The target was a DUF1259 domain-containing protein.

Target sequence: MPKKASLCKQFSRIIRGQSGFAGGKCVATINRNQIKATILGKRFRVTSSFSFESLNQKTGKALCLGRAAFLQKEVNPFISAIRKQGIRVSSIRNEWLFDRPRLIYVNMEAVDKPLAFARKVRRALDAIPS

Starting binder sequence: DLAELRAAYEEIDDAFLRSSNREFRKMDFDDPDDRRLHRAIEAGHRVLDRIFEALDDLEEAEEAAEGDGQ

In silico complex, binder last:
């Protein structure tokens, strides 16, 4: 297995998402099947994604990004944990006009070692009240 | 057996992350004891990352020796 593909598998395992690696970009996707969501009355699969790309072989650092969907009460605990670990939050928004339940999307960015970013993301996801 | 060692590594890495996440939530970085614990936890993750890298290298070398690759 090529080293970047192996790294992507480990990144995704830490995040507990399905891995996809193509064109030098790794994406770990989390499906939140427990949220029974609709948009305009149609079933909608709630997903979040976290990625790395542009890996610098000398430093081991990459551009790390996230676009994640949350219930309203989950947003502040997640953002607090992300910020405590130095990850920048770039946007917080409603994404869909007619979602049920209401979903809030958070985008985030960092330059970091992929496995360190994955651990920080997992820590923030684990901070959300069950 | 590299496969067994990989499985053991993953189990240890998962357990360490779960435990360190519980401690991270409690940490006050104004407390020097908590800063010391945080540094120790990060050192542990760095060791686990080195183990991951070594396993990856050894598995790649084993695949090359066994396969039809050049």
């Amino acid at each position: 297995m090529p080293k970047k593909a192996s790294l992507c598998k480990q990144f995704s395992r830490i995040i507990r998402g399905q891995s996809g690696f193509a064109g030098g970009k790794c994406v770990a996707t989390i499906n939140r099947n427990q949220i029974k969501a609709t948009i305009l009355g149609k079933r909608f699969r709630v997903t979040s994604s976290f990625s790395f790309e542009s890996l610098n072989q000398k430093t081991g650092k990459a551009l790390c990004l996230g676009r994640a969907a949350f219930l309203q009460k989950e947003v502040n605990p997640f953002i607090s944990a992300i910020r405590k670990q130095g990850i920048r939050v770039s946007s917080i928004r409603n994404e869909w006009l007619f979602d049920r339940p209401r979903l809030i999307y958070v985008n985030m960015e960092a330059v970091d070692k992929p496995l360190a970013f994955a651990r920080k993301v997992r820590r923030a996801l684990d901070a959300i009240p069950s | 057996d590299l496969a067994e060692l990989r499985a053991a590594y993953e189990e240890i890495d998962d357990a360490f992350l779960r435990s360190s996440n519980r401690e991270f939530r409690k940490m006050d970085f104004d407390d020097p004891d908590d800063r010391r614990l945080h540094r120790a936890i990060e050192a542990g993750h760095r060791v686990l990352d080195r183990i991951f890298e070594a396993l990856d290298d050894l598995e790649e070398a084993e695949e090359a020796a066994e396969g039809d690759g050049q």

All structures and outcomes here were computed, and only experiments could confirm them.

## Round 1: D57Y

With D57Y, the design ranked worse than the starting sequence. D57, on the binder's second helix, had formed a salt bridge with target K3. Tyrosine removed that negative charge, a plausible cost, but the variant could not be placed reliably enough to read its contacts.

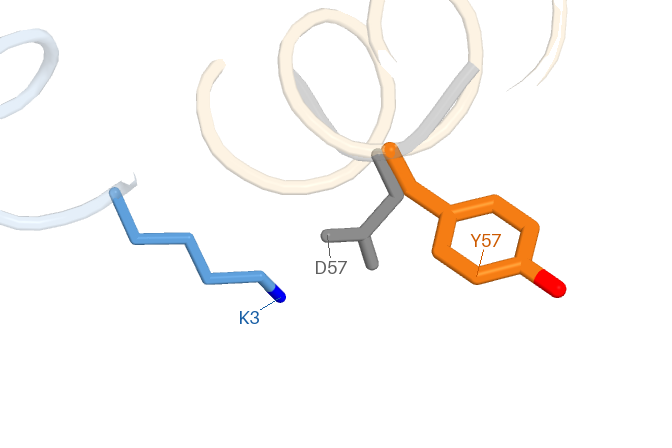
D57Y overlaid on the parent pose near target K3, with the old side chain gray, the new one orange and target residues blue. The close-ups each come from a single predicted structure, whose polar contacts are dashed; the text counts only contacts that most of the models share.

## Round 2: L17K

L17K was predicted to bind far worse. On the binder's first helix, L17 had rested against target R119 and R122. No trustworthy pose emerged for the lysine variant, but a positive charge between two arginines was probably repelled where leucine had used their nonpolar stems.

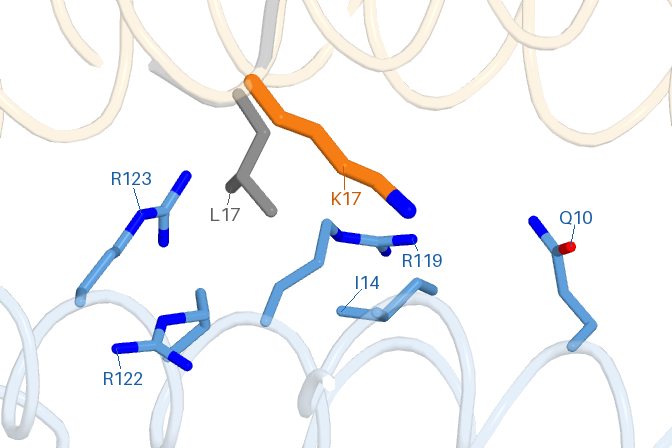
L17K overlaid on the parent pose, with target Q10, I14, R119, R122 and R123.

## Round 3: D13E+R25A

The modelled interface deteriorated sharply with D13E+R25A. In the first helix, binder D13 had hydrogen-bonded to target Q10 and paired with R13, while binder R25 had reached the target's D126 backbone and A127. Glutamate's extra length or alanine's short reach could have been responsible; the edits came together, and the new geometry was uncertain.

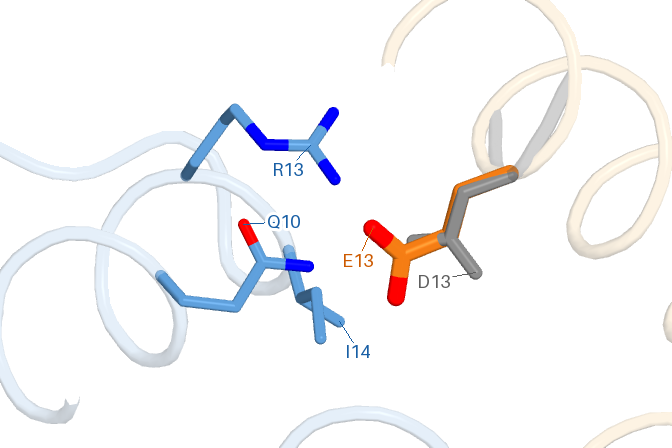
D13E superimposed on the parent pose beside target Q10, R13 and I14.

## Round 4: Y9F+D49A

Y9F+D49A ranked worse. The pair removed the hydroxyl of binder Y9, which had hydrogen-bonded to target Q10, and the carboxylate of binder D49, which had formed a salt bridge from the second helix to target R119. Either loss might have mattered, and the variant had no dependable pose.

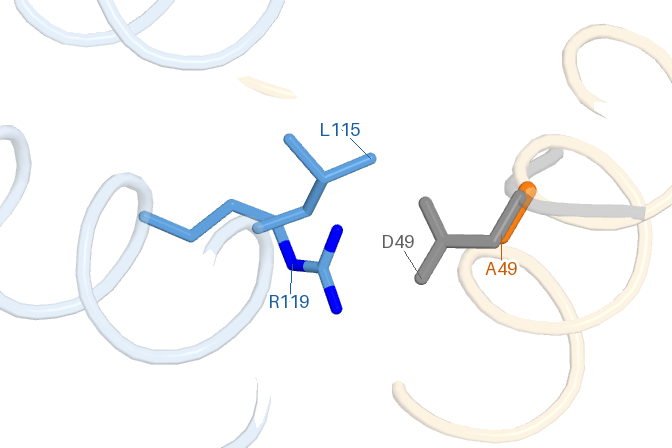
D49A laid onto the parent pose, with target L115 and R119.

## Round 5: R25L

The modelled interaction got weaker with R25L, so the starting design remained the parent sequence. Leucine could in principle have leaned on target A127, but its side chain could not replace arginine's hydrogen bond to the D126 backbone. That explanation stayed tentative, as the binder's placement was unclear.

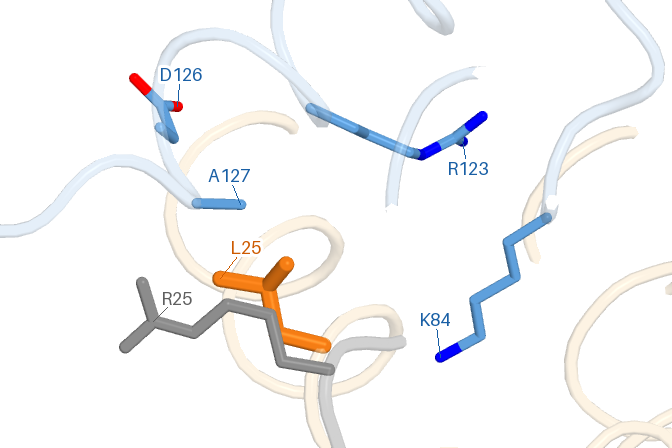
R25L with target K84, R123, D126 and A127.

## Round 6: H45F

H45F improved the modelled interface and entered the parent sequence. On the second helix, histidine had lain against target R119 and hydrogen-bonded to R123; phenylalanine kept only the R119 contact. Apparently a nonpolar ring alongside that arginine was worth more than the hydrogen bond it gave up.

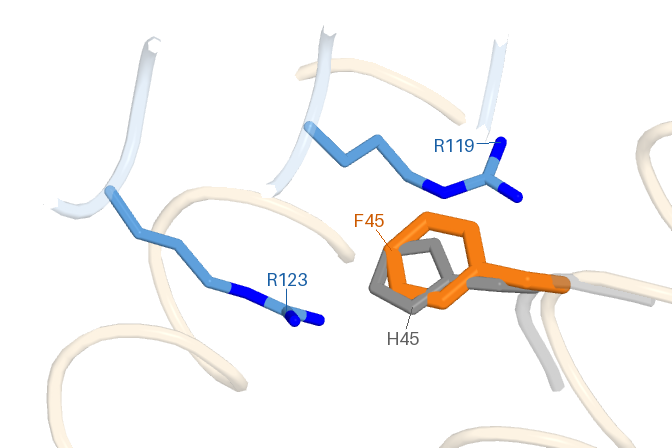
H45F beside target R119 and R123.

## Round 7: N21S+H38F

N21S+H38F ranked far worse than the new parent sequence. Binder N21, in the first helix, had both touched and hydrogen-bonded to target R123, whereas binder H38, in the second, had made no consistent contact. With no reliable pose for the variant, the contacts could not assign the loss to either edit.

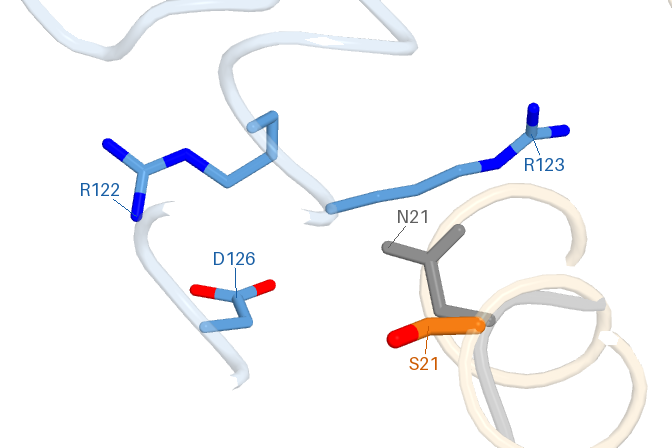
N21S overlaid on the parent pose near target R122, R123 and D126.

## Round 8: N21S+E23A+R25K

N21S+E23A+R25K was predicted to bind better, and all three edits were kept. Binder S21 lost asparagine's hydrogen bond and only grazed target R123 and D126. K25 brushed target D126, as arginine had in this parent sequence, and also A127, while position 23 stayed out of the interface. Elsewhere, binder D49 gained a contact with target L115.

These small changes did not clearly explain the gain. They did show that S21 could be tolerated, which cast suspicion on H38F in round 7 without isolating it.

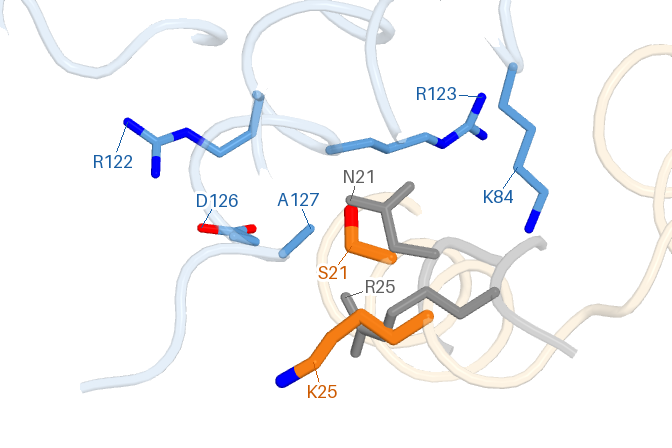
N21S and R25K with target K84, R122, R123, D126 and A127.

## Round 9: L17F+K25L

With L17F+K25L, the modelled interaction became much weaker. F17 kept leucine's contacts with target R119 and R122 and added R123, and L25 settled against target A127. Binder D13 gained a salt bridge to target R119, but binder E10 and D49 lost their packing against target R13 and L115, respectively. The rigid ring may have fitted poorly, though leucine at 25 had also been unfavorable in round 5.

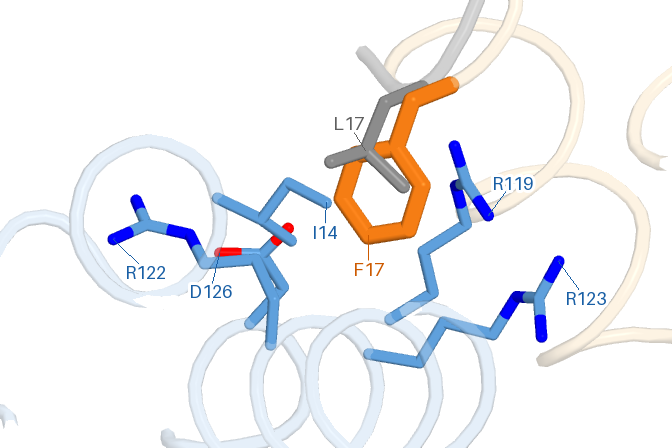
L17F among target I14, R119, R122, R123 and D126.

## Round 10: F52L

F52L ranked worse and was set aside. From the second helix, binder F52 had covered target L7, Q10 and L115; leucine reached only Q10, and binder D49 also lost touch with L115. In this background, the smaller side chain probably left that nonpolar patch less well buried.

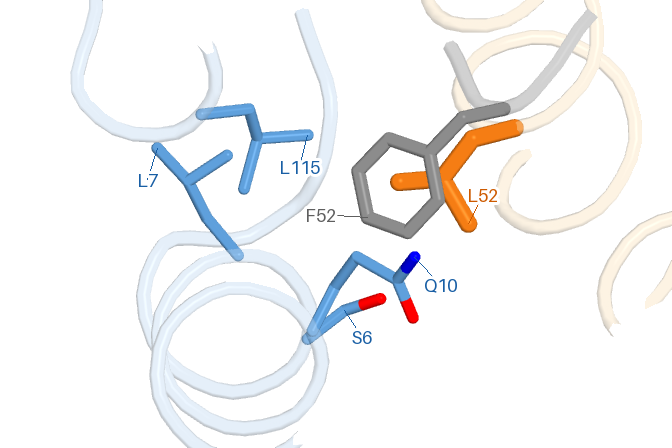
F52L with target S6, L7, Q10 and L115.

## Round 11: L17M+F52L

The modelled interface improved with L17M+F52L, which became the parent sequence. M17 retained target R119 and R122 and added I14 and R123, while L52 met target P2 and Q10. Binder Y9 gained packing against target Q10, E10 a salt bridge to target R13, and S21 a hydrogen bond to target D126. Binder F24 lost its backbone hydrogen bond to target K84, and D49 its contact with target L115.

Since F52L alone had ranked worse, the gain pointed to L17M, at least alongside L52. Methionine, flexible and uncharged, presumably threaded among the arginine stems more easily than branched leucine.

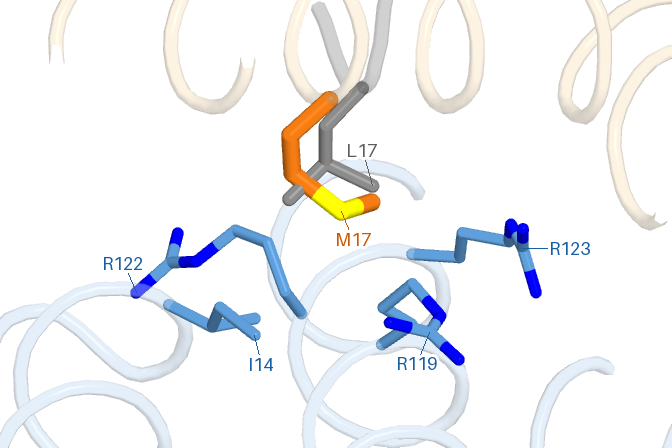
L17M among target I14, R119, R122 and R123.

## Round 12: Y9M

Y9M was predicted to bind much worse. Tyrosine had leaned on target Q10, but methionine found no lasting partner and the pose shifted. Binder D13 replaced E10 in the salt bridge to target R13 and lost its hydrogen bond to Q10, while binder S20 lost its bond to target R123. The tyrosine may have helped hold the first helix in register.

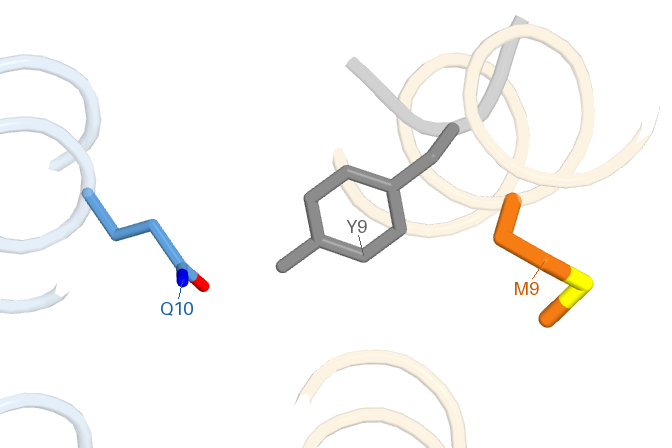
Y9M beside target Q10.

## Round 13: D49A

D49A on its own weakened the modelled interaction greatly. Alanine could not keep the salt bridge to target R119, and the binder no longer had a well-defined placement. Unlike round 4, this isolated the edit, suggesting that the carboxylate was an important anchor for an arginine also flanked by binder M17 and F45.

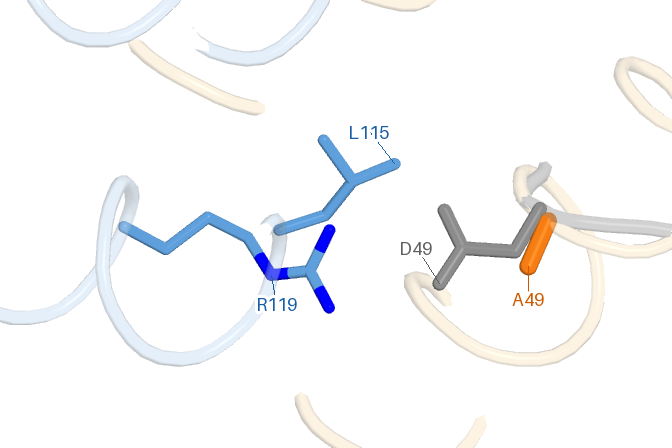
D49A superimposed on the parent pose near target L115 and R119.

## Round 14: S20Q+L52F

S20Q+L52F ranked about the same, and the parent sequence stood. In the first helix, Q20 kept serine's hydrogen bond to target R123 and added packing there; F52 regained target L7 and L115 but left P2. Binder D13 picked up salt bridges to target R13 and R119, and F24 recovered its backbone bond to target K84. Against that, binder Y9 and D13 lost contacts with target Q10, and E10 its bridge to R13. The gains and losses may simply have cancelled.

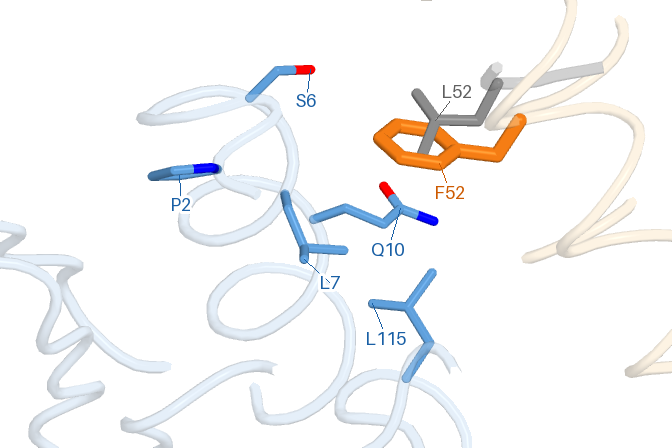
L52F with target P2, S6, L7, Q10 and L115.

## Round 15: M17L+S19A+H38F

The modelled interface deteriorated markedly with M17L+S19A+H38F. L17 still met target I14, R119 and R122 but no longer R123. Binder position 19 made no steady contact before or after, and F38 only skimmed target Q85 and R123. Losing methionine was a plausible cost, yet H38F had now appeared in two large declines, so the cause remained unresolved.

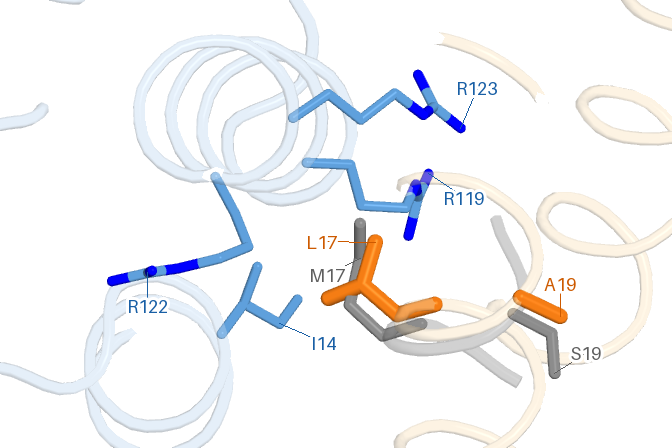
M17L and S19A with target I14, R119, R122 and R123.

## Round 16: D14Q

D14Q ranked far worse. On the first helix, binder D14 had formed a salt bridge with target R13, which neutral glutamine scarcely reached. Binder D57 gained a bridge to target K3, and E63 a hydrogen bond to the target's M1 backbone, but these did not compensate. The charge beside R13 seemed to matter more.

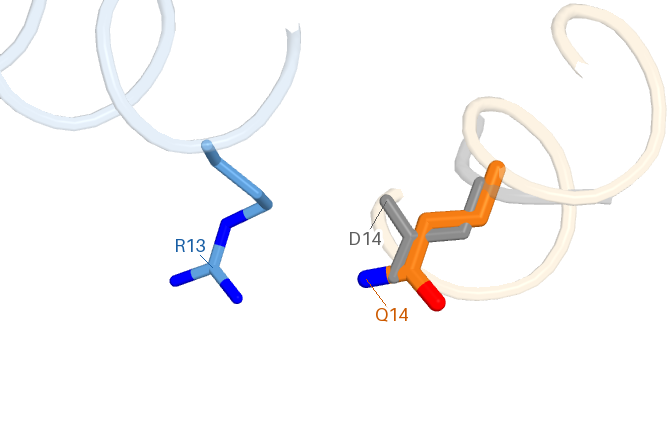
D14Q beside target R13.

## The final design and what the target favored

The best design came from round 11 and carried L17M+N21S+E23A+R25K+H45F+F52L. It ranked far better than the start, with a confidently predicted interface.

Final binder sequence: DLAELRAAYEEIDDAFMRSSSRAFKKMDFDDPDDRRLHRAIEAGFRVLDRILEALDDLEEAEEAAEGDGQ

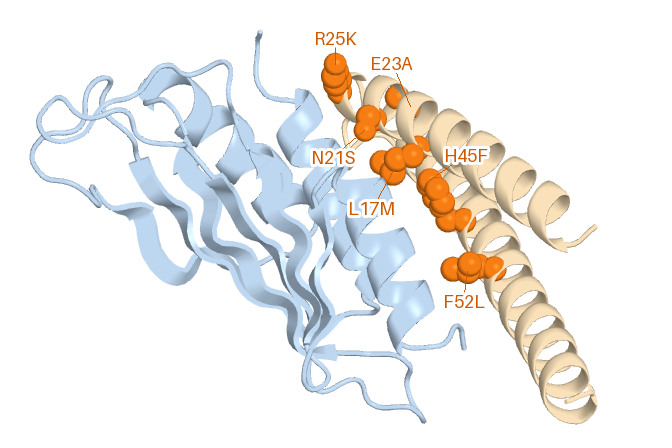
The final complex, with the target pale blue, the binder pale orange and side chains changed from the start as orange spheres.

The predictions favored a binder that met this basic surface with acidic side chains while covering the arginine stems with nonpolar ones. The clearest charge pairs were binder D14 with target R13 and binder D49 with target R119. Around R119, flexible methionine at binder position 17 and phenylalanine at 45 were preferred, as was tyrosine at 9 against target Q10.

Binder position 52 accepted leucine or phenylalanine, depending on the other edits, and position 25 did best with a long, basic side chain near the target's D126 backbone. Polar residues at 20 and 21 supplied hydrogen bonds to target R123 and D126. Binder F24, lying against target A81, K84, Q85 and R123, and binder E42, paired with R123, also sat in the interface but were never varied.

The predictions argued against neutralizing D14 or D49, placing a positive charge at 17, or using methionine at 9, leucine at 25 or tyrosine at 57. Phenylalanine at 17 or 38 was suspect too, though each was tried only alongside other edits.